The target is a DUF2293 domain-containing protein from unclassified candidate division NC10.

Target sequence: MAEGPRVIWITHKSGEHCGGCGAELFRGDFLQITREEGIRCMACAGLADLVYLPAGDQALTRRALAASPLSAIVVKFSRHRKRSERQGVLVAAAAIETAKQECERDAARREKGRERRRARDEAADREYVARFAERILELYPVCPRADADTIARHACEKYSGRVGRSAGAKQFNARAITLAVQAYIRHQYTSYDELLAQGLEPFEARPMVADRIKDLLYRWRGD

Starting nanobody, numbered sequentially along the chain: EVQLVESGGGLVQPGGSLRLSCTTSTSLSNLLVNGWYRQAPGKQRELVASILSSGKTKYADSMKGRFTISRDNARNTVFLEMNNLTTEDTAVYYCNAVRKGPSGPLIFYWGQGTQVTVSS

Computed backbone of the complex, before any changes:
Amino acid sequence: MAEGPRVIWITHKSGEHCGGCGAELFRGDFLQITREEGIRCMACAGLADLVYLPAGDQALTRRALAASPLSAIVVKFSRHRKRSERQGVLVAAAAIETAKQECERDAARREKGRERRRARDEAADREYVARFAERILELYPVCPRADADTIARHACEKYSGRVGRSAGAKQFNARAITLAVQAYIRHQYTSYDELLAQGLEPFEARPMVADRIKDLLYRWRGD
Amino acid sequence: EVQLVESGGGLVQPGGSLRLSCTTSTSLSNLLVNGWYRQAPGKQRELVASILSSGKTKYADSMKGRFTISRDNARNTVFLEMNNLTTEDTAVYYCNAVRKGPSGPLIFYWGQGTQVTVSS
Repeated sequence: MAEGPRVIWITHKSGEHCGGCGAELFRGDFLQITREEGIRCMACAGLADLVYLPAGDQALTRRALAASPLSAIVVKFSRHRKRSERQGVLVAAAAIETAKQECERDAARREKGRERRRARDEAADREYVARFAERILELYPVCPRADADTIARHACEKYSGRVGRSAGAKQFNARAITLAVQAYIRHQYTSYDELLAQGLEPFEARPMVADRIKDLLYRWRGD
Repeated sequence: EVQLVESGGGLVQPGGSLRLSCTTSTSLSNLLVNGWYRQAPGKQRELVASILSSGKTKYADSMKGRFTISRDNARNTVFLEMNNLTTEDTAVYYCNAVRKGPSGPLIFYWGQGTQVTVSS
């Protein structure tokens, strides 16, 4: 418990020699600093079979460390910051592979969950559209089927954007249906958008097309 | 049927002024909106100004207060006063009117256009 993970340094200079075997070390090599032998190469430190995993993916690094029976933290002295800074880890090659497989299983699990949610949302949307269109045709039997379907799909888009929190039956009451039909007629069956393009505000344009909207609503009711 | 006849176009130097007129074949009180549009060679027709039956005026942002739309109800005429003209104002200017049809739909009318050319 008193001893943390092994610390391995990246040397910034050449010409140093391993105190265990005498091997020359070059700039960028890994070394262990010891009290008794000074500098050790990776072979003398017993770490020659480990593989360097650079810092970057924290989940991969954490899992690789957990799966490796022998490991080390790799640091480099920063002259600018006057401190050691972690560069990565040394771990068994098998530990890296184990960690990669665990990361891949997590990603696959998350993708499968997203697929199930998407399927449920699509089914709910189909049910909403069918119900809304049915309600339109109950109130406005002469409304063309294509128009009713378009109105219902547009309403579904608004419902989905509200994260489905609206109370159910109120979205299908006569007032909600009539407002949706009125808005649709205004844009599709009047010159409302042309008036806006001439610079009119909505409150100025609406009265100019109101009789047309009322006439078409009356006709679609079928009396 | 409403007919619209533009006049007052012509050649003018940069910095100059010009007044366009649009005479309608019906009382302006029968019209919901009157407007001026313009079309430069190779460009889309764009709104310049409009005036509602209430007298309220609207202008395209690019006009920078250089243009004024007005009307004379007694003469069934709508005006566009253009000041500080530049070569970018060179275009055919069209008068437009909007009327409510007998059955309720809106009817849009267009004049033949009058050429405005700003050139040194």

All structures and outcomes here were computed rather than measured.

## Variant 1: Lys58

Against the parent sequence, changing the nanobody's Lys58 to Arg in CDR2 was predicted to leave a poorer binder. The lysine had formed salt bridges with target Glu201 and Glu204, and had rested against Gly199, hydrogen bonding to its backbone. Arginine kept the charge but gave no reliable model of the complex, so side-chain shape probably mattered too.

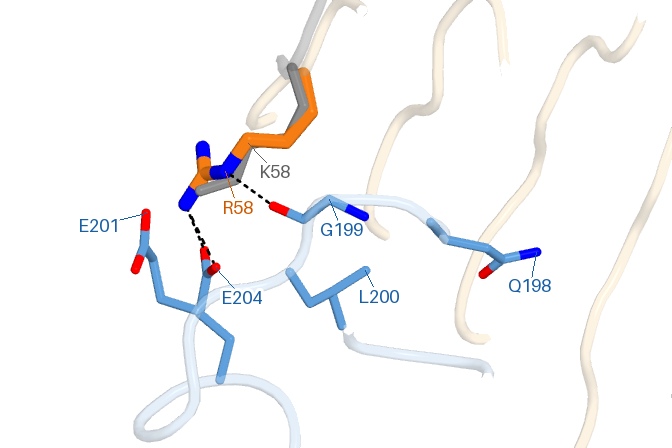
Lys58 to Arg near target Gly199, Glu201 and Glu204, with the old side chain gray, the new one orange and target residues blue. Each close-up shows one of several predicted models, with close polar atoms joined by dashes; some don't hold up in repeat predictions, and the text doesn't count them.

## Variant 2: Leu106

With Leu106 changed to Arg in CDR3, predicted engagement with the target faded. Leucine had sat against the target's helical residues Ser191 and Leu195, whereas arginine could not be placed with confidence. A long, charged side chain may have been a poor partner for the nonpolar Leu195.

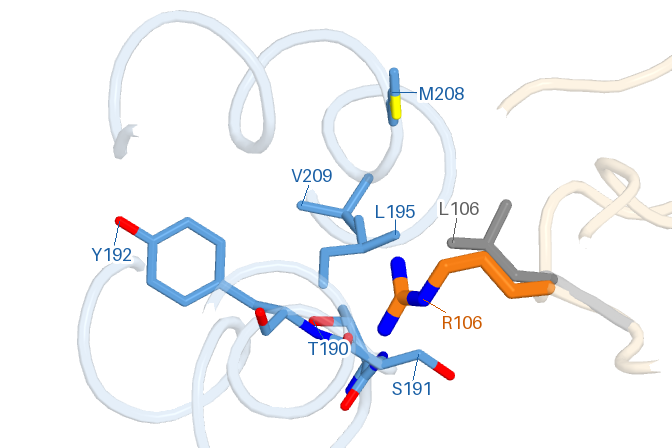
Leu106 to Arg, overlaid on the parent's pose near target Ser191 and Leu195.

## Variant 3: Leu32

The computed effect of Leu32 to Met in CDR1 was unfavorable for binding. Leucine had leaned on target Met208, and the variant's binding geometry was uncertain. Methionine is also hydrophobic, though unbranched and more flexible, so hydrophobicity alone was apparently not enough.

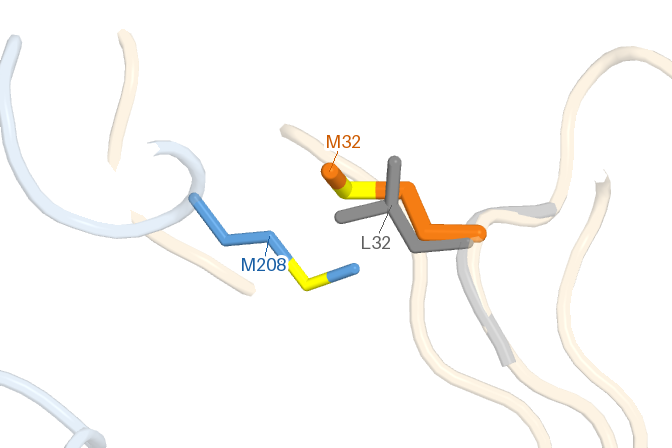
Leu32 to Met beside target Met208.

## Variant 4: Asn96, Leu106 and Phe108

Computationally, the nanobody carrying Asn96 to Phe, Leu106 to Gly and Phe108 to Ile, all in CDR3, bound less well than the parent sequence. Asn96 had hydrogen bonded to target Gln198, Leu106 had covered target Ser191 and Leu195, and Phe108 had lain against target Ser191 and Glu194. No dependable pose emerged. Losing a polar amide or trimming the hydrophobic side chains could each have hurt, but the effects were not separable.

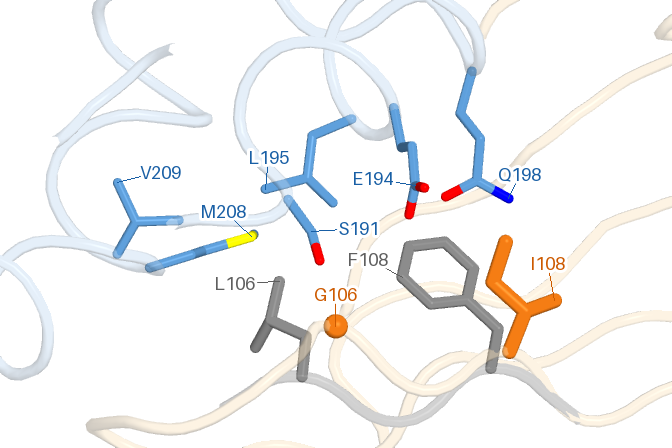
Leu106 to Gly and Phe108 to Ile, overlaid on the parent's pose near target Ser191, Glu194 and Leu195.

## Variant 5: Lys100

For Lys100 to Arg in CDR3, predicted affinity came out about even with the parent sequence. Lysine's salt bridge to target Asp211 gave way to a hydrogen bond from arginine to the backbone of target Met208. The new interaction may have roughly paid for the old, and the lysine stayed.

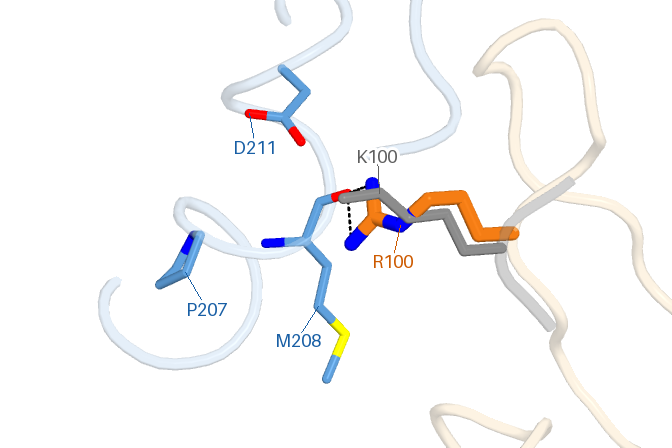
Lys100 to Arg near target Met208 and Asp211.

## Variant 6: Leu52

The binding prediction for Leu52 to Ile in CDR2 was a loss. Leucine had fitted against target Leu200 and Glu204, while its isomer yielded no trustworthy arrangement. Isoleucine branches closer to the backbone, which suggested that this spot was sensitive to shape.

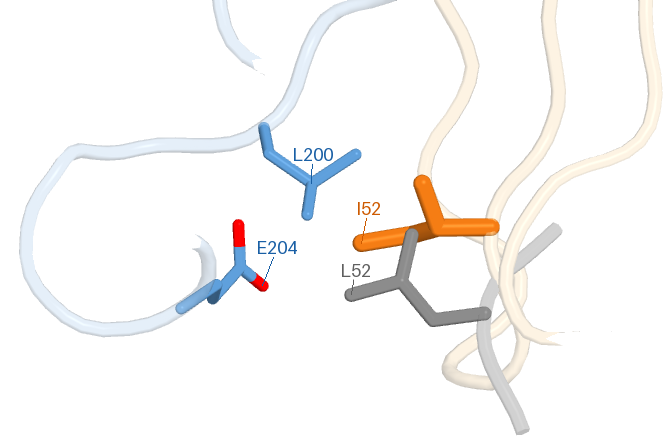
Leu52 to Ile beside target Leu200 and Glu204.

## Variant 7: Phe108

Changing Phe108 to Asn in CDR3 was predicted to make a poorer binder than the parent sequence. The ring had lain along the target helix at Ser191 and Glu194, and the variant's placement was unresolved. A small amide probably could not replace that broad surface, even beside polar residues.

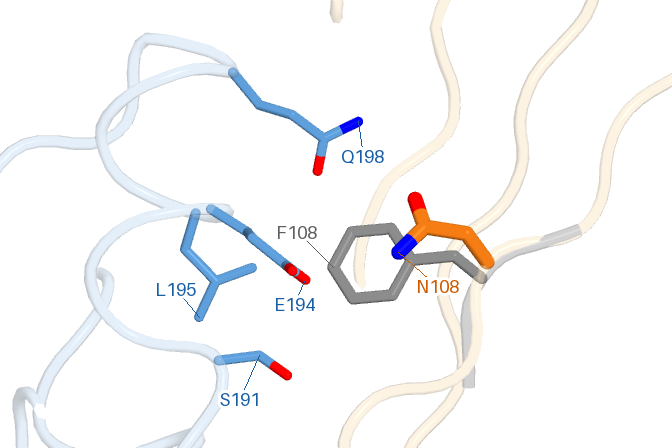
Phe108 to Asn, overlaid on the parent's pose near target Ser191 and Glu194.

## Variant 8: Pro105

With Pro105 changed to Glu in CDR3, modelled engagement with the target strengthened. Neither residue made a consistent target contact, and the nanobody's Lys58 lost its hydrogen bond to the backbone of target Gly199. The contacts therefore did not explain the gain. Glu105 became part of the parent sequence.

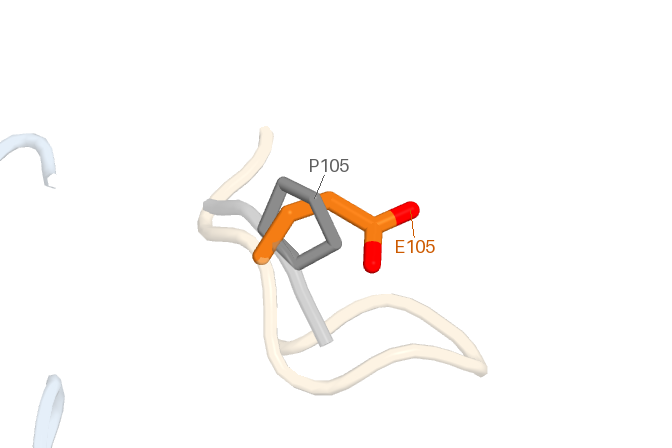
Pro105 to Glu, with no target residue close enough to be drawn.

## Variant 9: Ser50

The computed effect of Ser50 to Thr in CDR2 was strongly favorable for binding. Serine had hydrogen bonded to the backbone of target Gln198 in the starting design, but only grazed that residue in the current parent. Threonine made the backbone bond and also nestled against Gln198, plausibly because it kept the hydroxyl while adding a methyl group.

Elsewhere in the nanobody, Val33 gained contact with Gln198 and framework Tyr37 lost its hydrogen bond to it. Thr50 was carried forward.

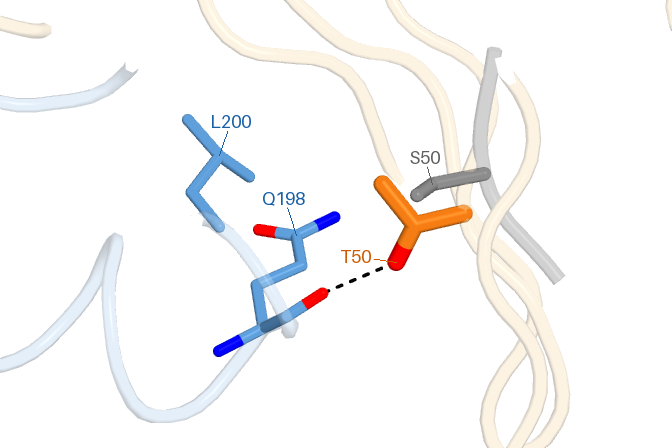
Ser50 to Thr beside target Gln198 and Leu200.

## Variant 10: Leu106

Computationally, the nanobody carrying Leu106 to Phe bound far less well than the parent sequence. By now the leucine reached target Val209 as well as Ser191 and Leu195. Phenylalanine produced no convincing complex. Although hydrophobic, its larger, flat ring may not have suited the space between these helical residues.

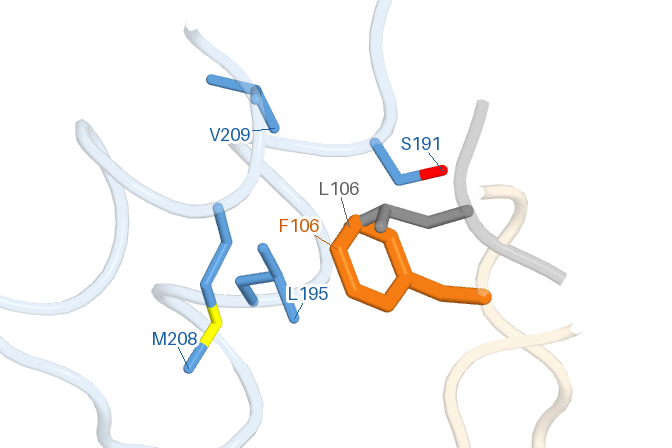
Leu106 to Phe near target Ser191, Leu195 and Val209.

## Variant 11: Leu32, Gly35 and Leu52

With Leu32 to Tyr and Gly35 to Lys in CDR1, plus Leu52 to Phe in CDR2, predicted affinity came out far behind the parent sequence. Leu32 had contacted target Met208, Gly35 had just brushed target Gln198, and Leu52 had rested on target Leu200 and Glu204. Every change added bulk, so crowding was plausible, but without a reliable pose none could be singled out here.

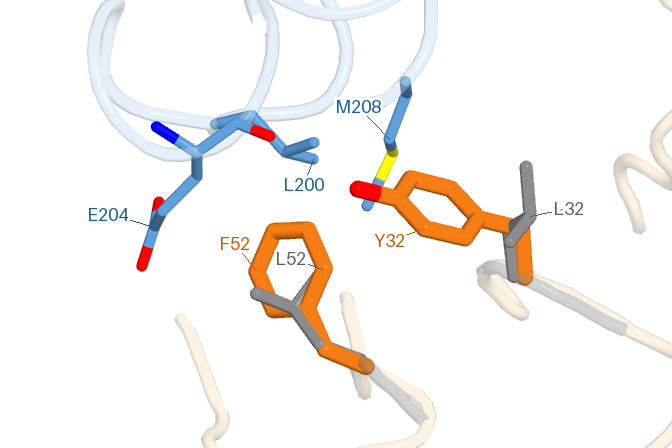
Leu52 to Phe and Leu32 to Tyr, overlaid on the parent's pose near target Leu200, Glu204 and Met208.

## Variant 12: Leu52

The binding prediction for Leu52 to Phe alone was a large loss. Leucine's fit against target Leu200 and Glu204 gave way to an uncertain pose. This change could thus have accounted for the previous result, though that did not clear its companions. With isoleucine also disfavored, the site seemed to prefer leucine's particular size and branching.

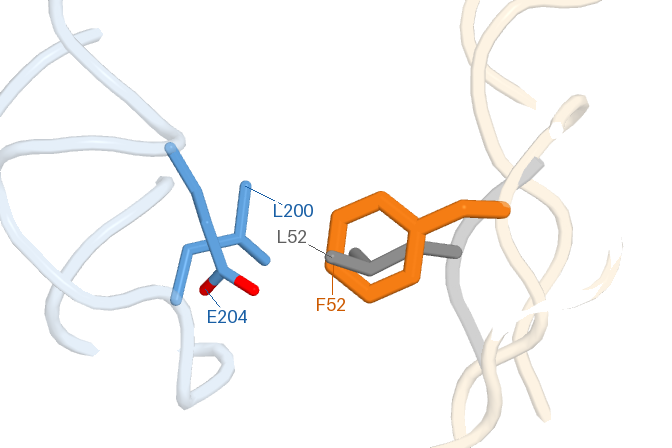
Leu52 to Phe beside target Leu200 and Glu204.

## Variant 13: Leu32, Val33 and Gly104

Together, Leu32 to Asn and Val33 to Pro in CDR1 and Gly104 to His in CDR3 were predicted to make a better binder than the parent sequence. CDR1 gave up contact: Asn32 only skimmed target Met208, and Pro33 kept valine's contact with target Leu200 but not those with Gln198 and Met208.

Gly104 had scarcely reached target Met208, Asp211 and Arg212, whereas histidine lay against Asp211 and Arg212 and hydrogen bonded to Asp215. The backbone of the nanobody's Ser103 also gained a hydrogen bond to Arg212, while Leu106 lost touch with target Val209. A polar ring plausibly suited this charged stretch of helix, but no variant isolated its contribution. All three changes were kept.

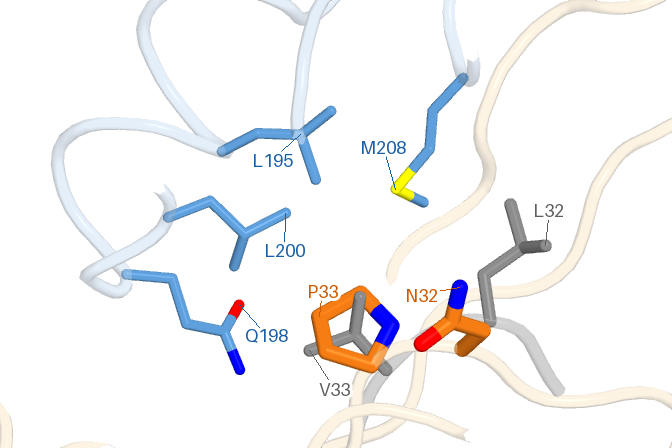
Val33 to Pro and Leu32 to Asn near target Gln198, Leu200 and Met208.

## Variant 14: Asn32, Asn96 and Leu106

With Asn32 to Thr, Asn96 to Asp and Leu106 to Met, predicted engagement faded sharply. In the parent sequence, Asn32 had hardly met target Met208, Asn96 had hydrogen bonded to target Gln198, and Leu106 had sat on target Ser191 and Leu195. The new contacts could not be modelled reliably. A negative charge beside Gln198 or a more flexible chain at 106 might have been costly, but the cause remained open.

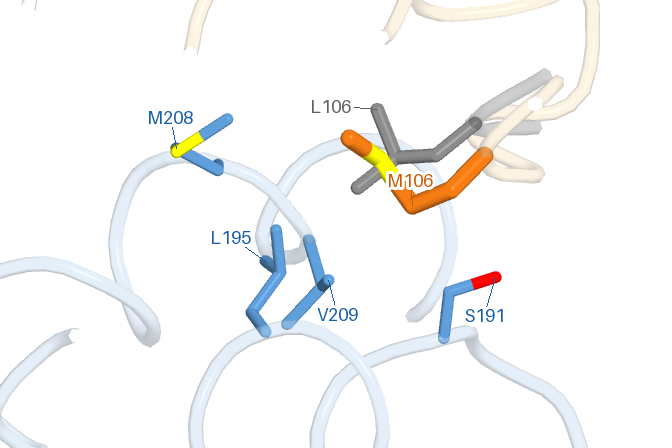
Leu106 to Met, overlaid on the parent's pose near target Ser191 and Leu195.

## Variant 15: Leu106

The computed effect of Leu106 to Asp was strongly unfavorable for binding. Aspartate still touched target Ser191 and even hydrogen bonded to it, but the contact with Leu195 disappeared. The nanobody shifted, and Pro33 lost its packing against target Leu200, as did Tyr37 and Thr50 against target Gln198. The new polar bond apparently could not make up for packing lost across the interface.

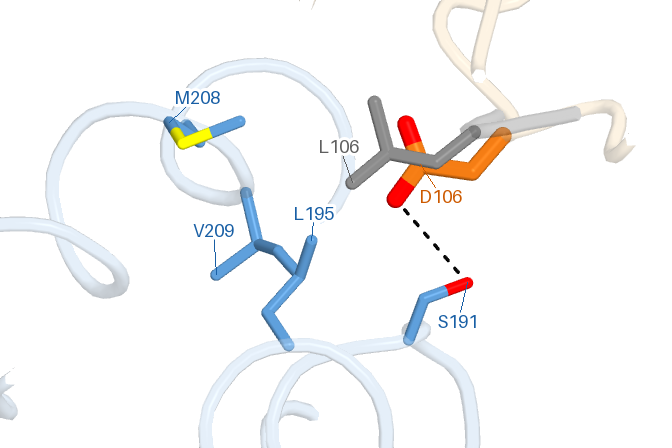
Leu106 to Asp near target Ser191 and Leu195.

## Variant 16: Leu106

Computationally, Leu106 to Arg, now made in the updated parent sequence, bound far less well than that parent. As in variant 2, leucine's contacts with target Ser191 and Leu195 were replaced by no credible pose. The intervening changes had apparently not made this site receptive to a long, charged residue.

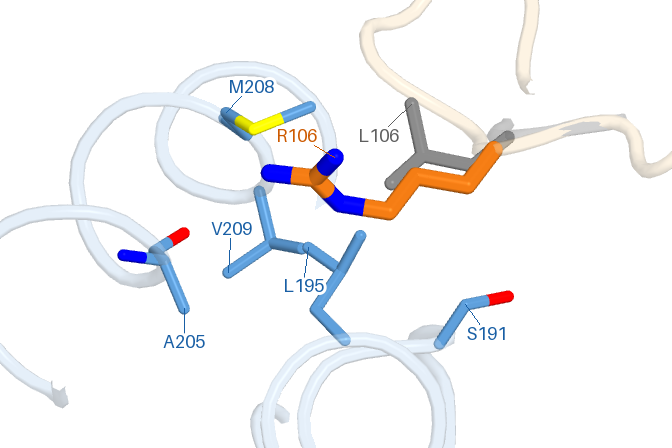
Leu106 to Arg, overlaid on the parent's pose near target Ser191, Leu195 and Val209.

## What the predictions favored

The best design was variant 13, which carried Leu32 to Asn, Val33 to Pro, Ser50 to Thr, Gly104 to His and Pro105 to Glu. It was predicted to bind far better than the start, with moderate confidence in the modelled interface.

Final sequence: EVQLVESGGGLVQPGGSLRLSCTTSTSLSNLNPNGWYRQAPGKQRELVATILSSGKTKYADSMKGRFTISRDNARNTVFLEMNNLTTEDTAVYYCNAVRKGPSHELIFYWGQGTQVTVSS

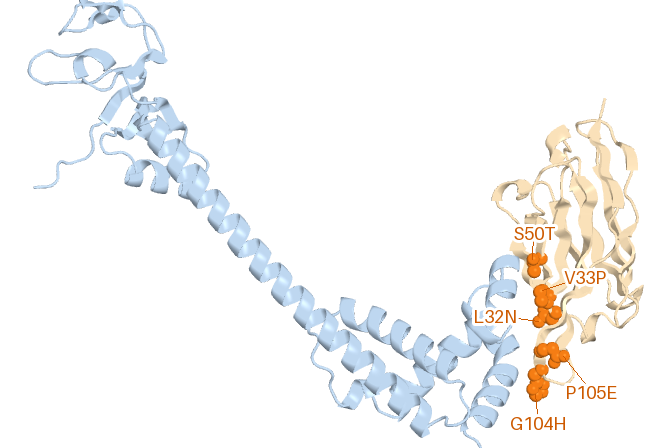
The whole final complex, with the target pale blue, the nanobody pale orange and side chains that differ from the start as orange spheres.

The predictions favored a nanobody that surrounded target Gln198, with Tyr37 and Leu47 packing, Asn96 hydrogen bonding and the small, hydroxyl-bearing Thr50 doing both. Nonpolar side chains covered the neighboring surface: Pro33 and Leu52 on target Leu200, Leu106 on target Ser191 and Leu195, and the Phe108 ring on target Ser191 and Glu194.

The target's acidic residues were met by Lys56 and Lys58 at Glu204, and by Lys100 at Asp211, although arginine did about as well at 100. His104, favored as part of a combined change, extended the interface to target Asp215, while Glu105 helped without a steady contact.

The substitutions to avoid, by these predictions, included conservative-looking ones: Arg at 58 and Ile or Phe at 52. Replacing the ring at 108 with Asn was also disfavored. At 106, charged and aromatic replacements all fell behind, leaving the medium-sized, branched, nonpolar leucine as the preferred side chain.